Shaping a minibinder for an SMI1-KNR4 protein

How can a small helical protein hold on to a surface where carboxylates lie among aliphatic and aromatic side chains? Burying the greasy groups is favorable, but stripping water from an acid is costly unless it finds a partner. That was the problem posed by this site on an SMI1-KNR4 cell-wall protein from Bacillaceae. Nothing was tested at the bench; all structures and effects on binding were a model's predictions.

The target sequence was: MVYKEILKKIHDTPTDYKFDKLIDSVIDEDSMLDGIPQDYINFLKEVGYGSVSDGYFMFYGGLIEADEIYDANDNPEIKNILLFGDNFSGDAIGFQTTNNWSIVEIWHEDLSIIPRDEKSFRELAERIFLREL

The 85-residue binder started as: SKSLERAEKLKGILQNRKKEELLKMARKAKTSIGQLKFHIRIIELFLEKAGIDVSDPAKPGSLSYYENAKEILDELKEILEEKVR

Modelled complex:
Amino acid sequence: MVYKEILKKIHDTPTDYKFDKLIDSVIDEDSMLDGIPQDYINFLKEVGYGSVSDGYFMFYGGLIEADEIYDANDNPEIKNILLFGDNFSGDAIGFQTTNNWSIVEIWHEDLSIIPRDEKSFRELAERIFLREL
Amino acid sequence: SKSLERAEKLKGILQNRKKEELLKMARKAKTSIGQLKFHIRIIELFLEKAGIDVSDPAKPGSLSYYENAKEILDELKEILEEKVR
């Protein structure tokens, strides 16, 4: 298990970490994406989808194309981003598939794409569960 | 099928966005136009891709889940119009 500490937090404090498991067929769709980080697929399998409490962060049940949410006419680079979550305030986080699936933010104000410092999805997820974004 | 998997994923996302909390957030003076547009787009995406049959608007009750999402969308759009003016 990759996410032992995260699962312990969910178990110990379910009022703060509200997560549900996915059915395997939902995960299988995303797992076919060439280059998708394995630690993200492991998160979907072990943890699922849900929220860190009081509107801090939402983890989606799979990747959503950023141009389904944001208008790519305002920033064409949005077409290269697959989102895994948002901050309940209009900013989203995802993978930039054209840059080795590196982690980026999209800010709602101007649709700017801001690189994150985390080197893996796992590192970012652990920081989110500690409320250290 | 892919359509069923996408519908299941989107239902989970909307279920975690409580109506009362969304509307309370939307009415705050500090909530920006961009934040409202984001939430509106999430709900629109749900309505488009959740696999709920929306072809018969005269069938209430059987679409209570869809009708709840549509109600939230209508209220968010009203709030957005107020902020734009």

Each candidate was built on the running best and compared with it. Substitutions always refer to the binder, and the residues they touch belong to the target.

The first candidate, Gln35Leu/Phe38Tyr, altered helix 3. Gln35 had hydrogen-bonded to the backbone of the target's Ser89 and touched His108, while Phe38 nestled among Ile69, Tyr70, Asp86 and Gly90. The pair was predicted to diminish binding, and the binder could not be placed reliably. Leucine cannot make that hydrogen bond, and tyrosine's hydroxyl may have crowded the pocket.

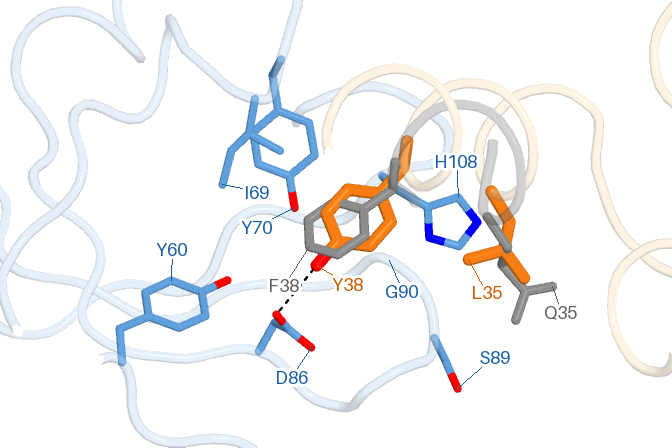
Gln35Leu/Phe38Tyr near the target's Ile69, Tyr70 and Ser89, with old side chains gray, new ones orange and target residues blue. In every panel, a dashed line is a polar contact in that particular model; the text goes by what most predictions agree on, which may be fewer bonds.

In Lys9Arg/Lys83Arg, Lys9 of helix 1 had rested on the target's Gly62 and hydrogen-bonded to the Leu63 backbone; Lys83 had no lasting partner. This candidate outperformed in silico and became the running best. Arg9 kept the backbone bond and added salt bridges to Glu29 and Asp30, while Arg83 stayed unengaged. The broad guanidinium group, able to serve several acceptors at once, was the likelier cause.

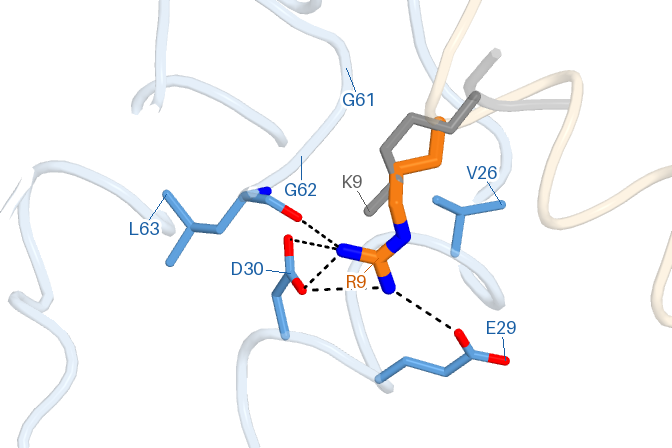
Lys9Arg beside the target's Glu29, Asp30 and Leu63.

Gln35Asp/Phe38Val/Leu45Met changed helix 3 residues that lay against the target's His108, the Ile69 pocket, and Ile64 and Glu68, respectively. The result was a large predicted loss, with no dependable pose. Valine may have left much of the phenyl ring's space empty, though the other substitutions could have contributed.

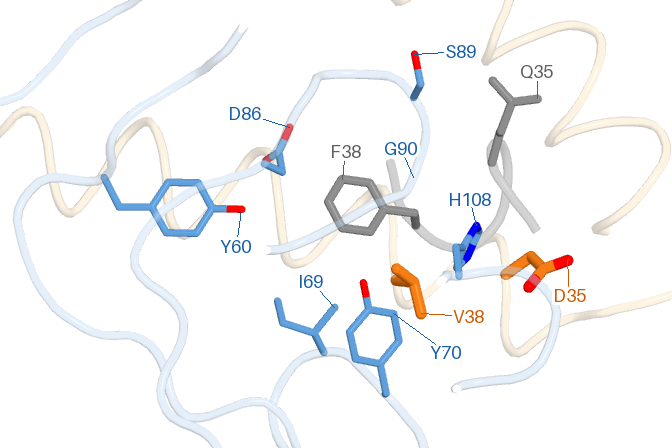
Gln35Asp and Phe38Val with the target's Ile69, Tyr70 and His108.

Next came His39Glu/Arg41Leu. His39 had hydrogen-bonded to the target backbone at Phe88, and Arg41 at Glu68, while also leaning on Ile69. The candidate was predicted to bind far worse, and its placement was uncertain. Neither new side chain normally donates a hydrogen bond, which may explain why.

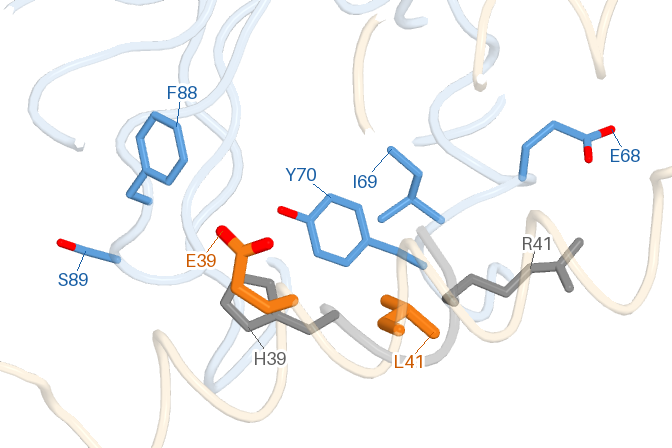
His39Glu/Arg41Leu near the target's Glu68, Ile69 and Phe88.

Glu8Asp/Asn16Leu involved a helix 1 glutamate lying on the target's Ile23 and Val26, and a loop asparagine hydrogen-bonded to Ser51. It underperformed in silico, without a trustworthy complex. Aspartate's shorter reach or the missing amide could have been responsible.

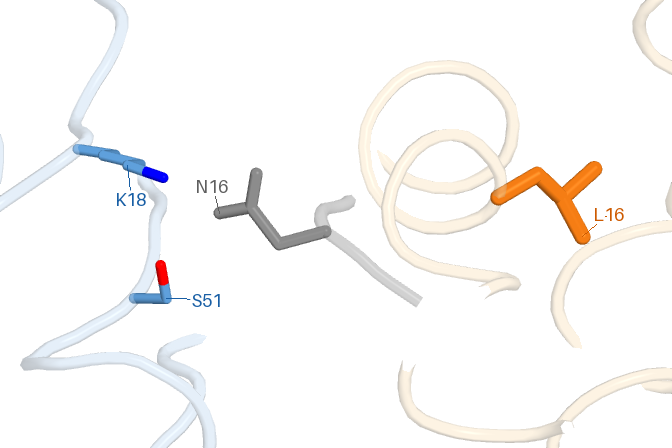
Asn16Leu, laid onto the earlier pose, by the target's Lys18 and Ser51.

Asn16Glu/Arg17Met/Gly34Asn also changed that asparagine, along with loop residue Arg17, which paired with the target's Asp86 and lay on Phe88, and Gly34, which grazed His108. Predicted binding fell sharply, and no clear pose emerged. Trading a cation for a neutral chain and adding an acid next door probably suited Asp86 poorly.

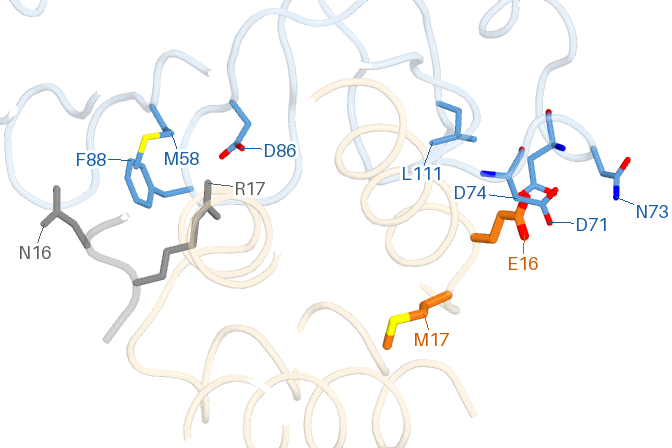
Asn16Glu and Arg17Met, laid onto the earlier pose, near the target's Asp86 and Phe88.

Phe38Met/Arg41Ile replaced the pocket ring and the arginine bonded to the target's Glu68 backbone. It underperformed badly in silico, leaving the docking unresolved. Both replacements are hydrophobic, but perhaps neither could stand in for a flat ring or a hydrogen-bond donor.

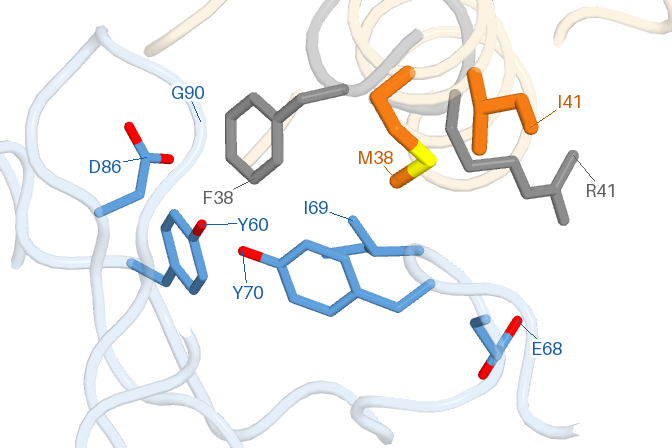
Phe38Met/Arg41Ile, laid onto the earlier pose, with the target's Glu68, Ile69 and Tyr70.

Glu8Arg/Arg17Trp/Arg41Phe altered the binder's contacts with Ile23 and Val26, with Asp86 and Phe88, and with Glu68 and Ile69. A steep predicted loss followed, again without a credible pose. Aromatic bulk seemed a poor exchange for the arginines' polar bonds.

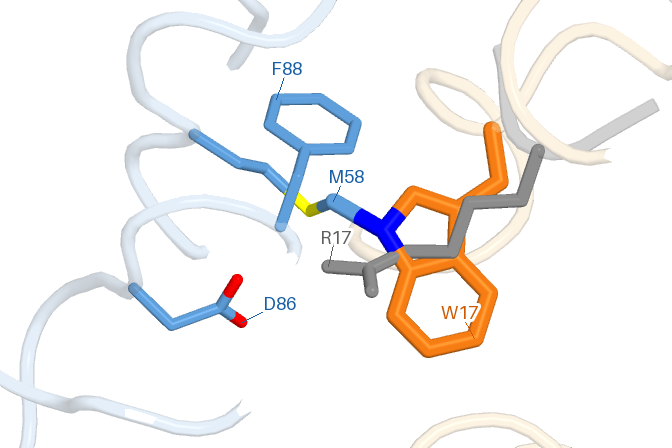
Arg17Trp near the target's Met58, Asp86 and Phe88.

Arg17Lys/Arg41Glu/Lys49Met revisited both arginines, partners of the target's Asp86 and Glu68, plus a helix 3 lysine that only brushed Glu68. This was predicted to diminish binding greatly, and the model settled on no pose. Lys17 preserved the charge, but Glu41 may have been repelled by Glu68.

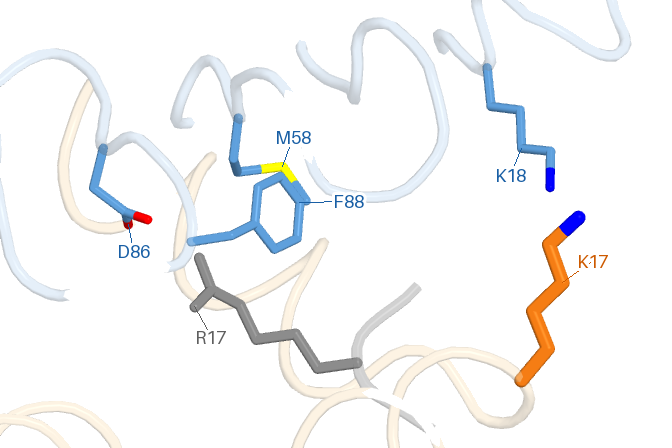
Arg17Lys, laid onto the earlier pose, near the target's Asp86 and Phe88.

In Lys2Arg/Glu21Asp/Lys49Glu, only Lys49 had touched the target with any regularity, and lightly, at Glu68. The trio was predicted to boost binding and was carried forward. Arg2, in helix 1, formed a salt bridge with Glu29, while Asp21 and Glu49 had no stable partners. That bridge may have helped, though it was not tested alone.

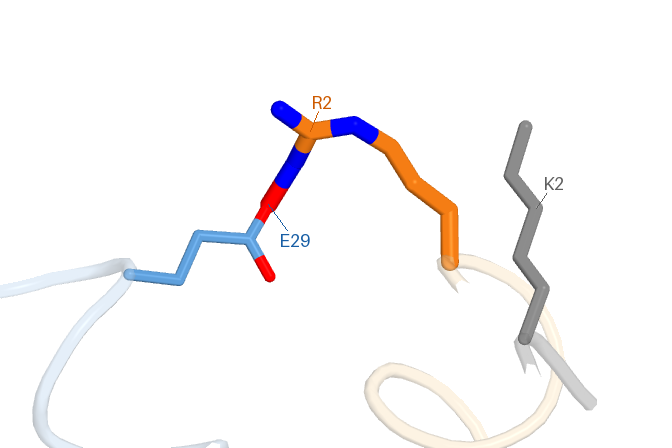
Lys2Arg beside the target's Glu29.

Glu5Arg/Gln15Asn changed helix 1, where Glu5 sat close to the like-charged Glu29 and Gln15 now hydrogen-bonded to the target's Ser51. It was predicted to bind worse. Arg5 did pair with Glu29, but the binder's Arg2 lost that partner, and the shorter Asn15 made no lasting contact. One salt bridge had apparently just displaced another, while a hydrogen bond disappeared.

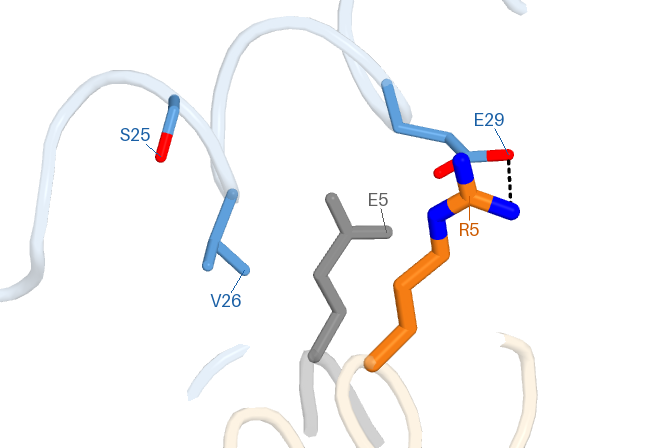
Glu5Arg with the target's Ser25, Val26 and Glu29.

Gln15Gly/Gln35Phe replaced the glutamines touching the target's Ser51 and its Ser89 and His108. Predicted binding was essentially unchanged, and the running best stayed. Gly15 merely grazed Met58, and Phe35 kept only Ser89. Elsewhere, the binder's Ile13 gained packing on Ile64 and Arg2 lost its bridge, so gains and losses may have cancelled.

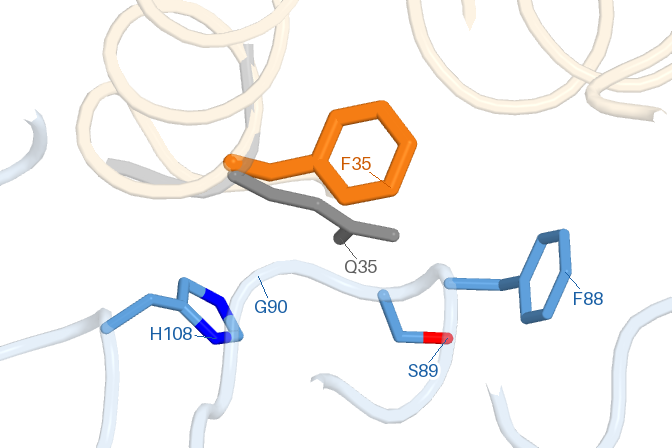
Gln35Phe near the target's Ser89 and His108.

Glu5Ala/Arg17Thr/Phe38Asp changed the acid near the target's Glu29, the partner of Asp86 and the pocket ring. The predicted loss was severe, and no pose was convincing. Any relief of repulsion was probably overwhelmed by removing the salt bridge and putting a carboxylate near Asp86.

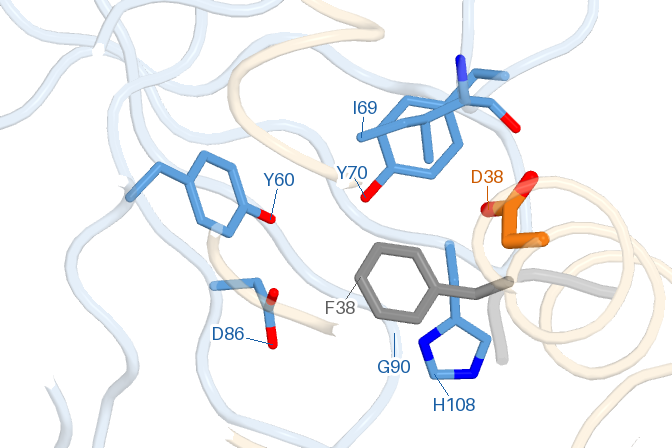
Phe38Asp, laid onto the earlier pose, among the target's Ile69, Tyr70 and Asp86.

Lys59Ala/Arg85Gln concerned loop residues with no persistent target contact. It brought a predicted gain and became the running best. The new residues made no such contact either, and the binder's Arg2 even lost its bridge to Glu29. The contacts did not explain this result.

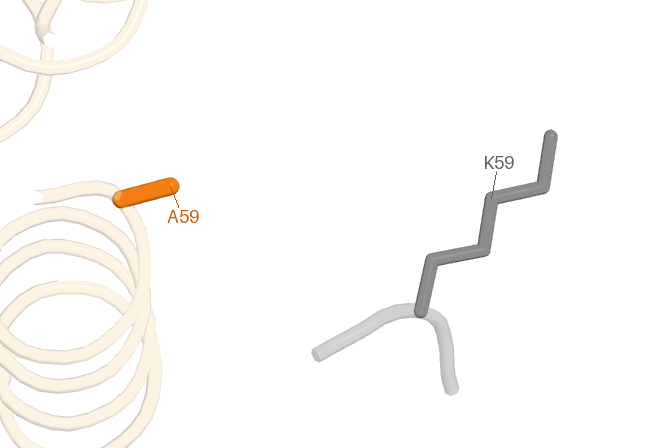
Lys59Ala, with the old binder laid onto the new pose and no target residue close enough to draw.

Lys18Pro/Lys24Ala likewise changed binder residues without regular partners, in a loop and in helix 2. It was predicted to bind much worse. Neither newcomer engaged the target, but Gln15 lost its bond to Ser51, and Asn16 and His39 lost their contacts with the target's Phe88. Proline restricts the backbone and may have distorted the loop.

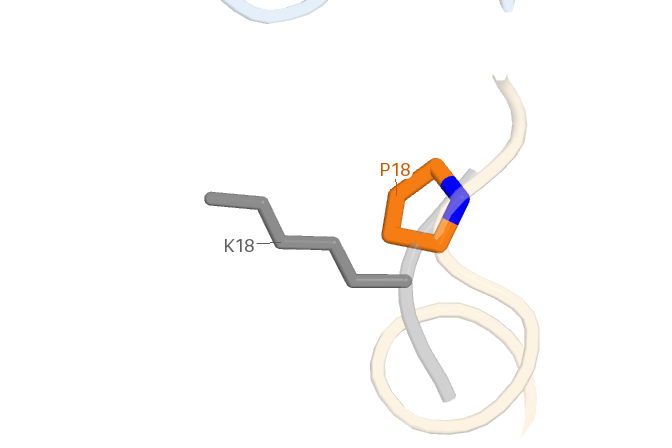
Lys18Pro, with no target residue close enough to draw.

With Glu8Lys/Gly12Ala, the helix 1 residues at stake were Glu8, on the target's Ile23 and Val26, and Gly12, just reaching Tyr49 and Met58. The candidate underperformed by a wide margin in silico. Ala12 packed on Tyr49, but Lys8 hardly reached its partners. Arg9 regained a bridge to Glu29 yet lost a backbone bond with Gly61, and Gln15 released Ser51. The added methyl may have nudged the helix out of position.

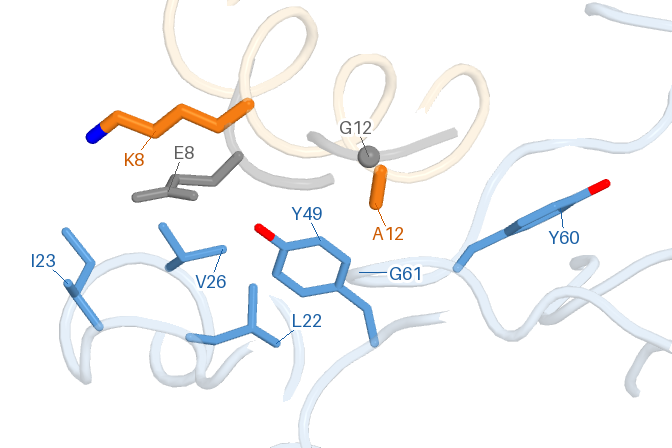
Glu8Lys/Gly12Ala near the target's Ile23, Val26 and Tyr49.

Glu5Ile/Asn68Asp changed the glutamate near the target's Glu29 and Asp30, and an unengaged helix 4 asparagine. It was predicted to bind better and was kept. Ile5 packed on Val26 and Glu29, while the binder's Asp68 found no partner. Gln15 moved from Ser51 to Asp20 and Tyr49, and Asn16 bonded to the target's Lys18 backbone. Replacing repulsion with nonpolar packing was the probable benefit.

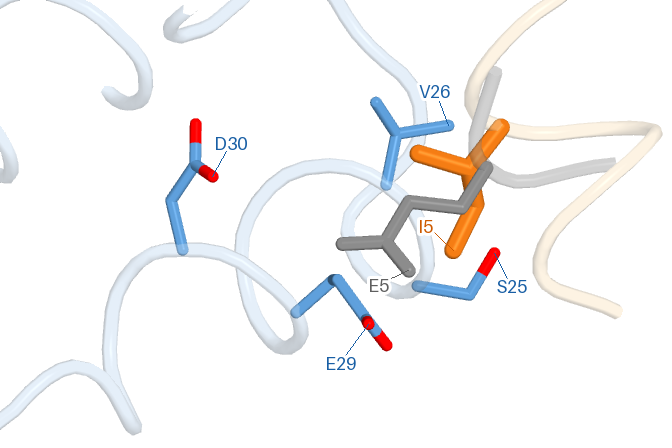
Glu5Ile with the target's Val26, Glu29 and Asp30.

In Ser32Asp/Gln35Tyr, loop residue Ser32 had hydrogen-bonded to the target's His108, and Gln35 had touched both His108 and Ser89. The outcome was a predicted loss. Asp32 kept the hydrogen bond, whereas Tyr35 touched only Ser89. Phe35 had done the same with no net loss, so the contacts left the cause unclear.

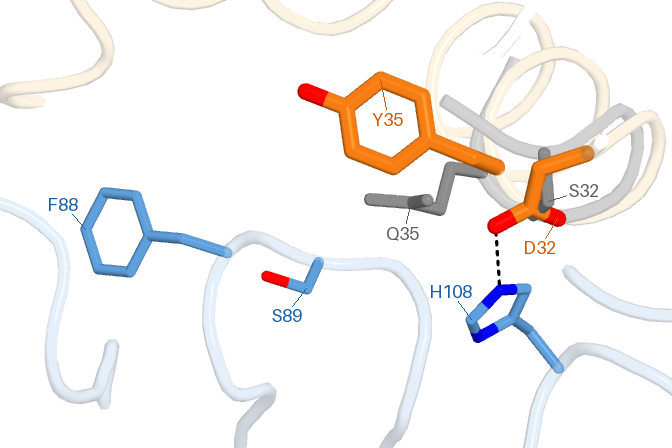
Ser32Asp/Gln35Tyr near the target's Ser89 and His108.

Arg9Lys/Asn16Glu/Leu45Ile altered the arginine holding the target's Asp30 and Leu63 backbone, the asparagine bonded to its Ser51 and Lys18 backbone, and the leucine on Glu68. This was predicted to diminish binding substantially. Lys9 kept Asp30 but lost Leu63, Glu16 exchanged its hydrogen bonds for a salt bridge with Lys18, and Ile45 still touched Glu68. Charge pairing apparently did not replace those hydrogen bonds.

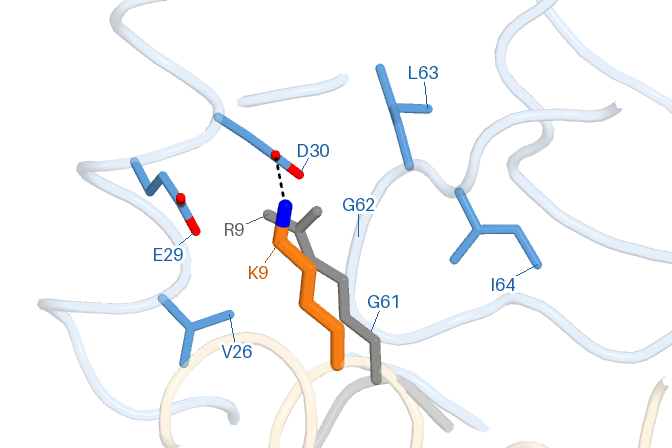
Arg9Lys near the target's Asp30, Gly61 and Leu63.

The overall best carried Lys2Arg/Glu5Ile/Lys9Arg/Glu21Asp/Lys49Glu/Lys59Ala/Asn68Asp/Lys83Arg/Arg85Gln. It was predicted to bind far better than the start, with a confidently modelled interface.

Its sequence was: SRSLIRAERLKGILQNRKKEDLLKMARKAKTSIGQLKFHIRIIELFLEEAGIDVSDPAAPGSLSYYEDAKEILDELKEILEERVQ

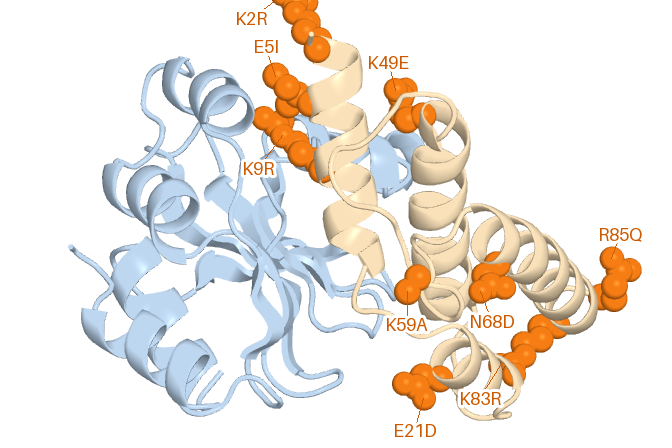
The final complex, with the target pale blue, the binder pale orange and side chains differing from the start as orange spheres.

So what did this target want? On the binder's helix 1, the predictions favored a nonpolar side chain at position 5 against Val26, arginine at 9 for Asp30 and the Leu63 backbone, and isoleucine at 13 on Tyr60 and Ile64. In the following loop, they favored asparagine at 16 for Ser51 and arginine at 17 for Asp86. On helix 3, they favored phenylalanine at 38 in the Ile69 pocket and arginine at 41 for the Glu68 backbone, with aliphatic residues at 42 and 45 alongside. Binder positions 15 and 35 seemed more tolerant.

The predictions argued against acids facing the target's acids, against replacing Phe38, Arg17 or Arg41, and more tentatively against enlarging Gly12 or putting proline at binder position 18. Because substitutions always came in groups, each of these preferences remained an inference.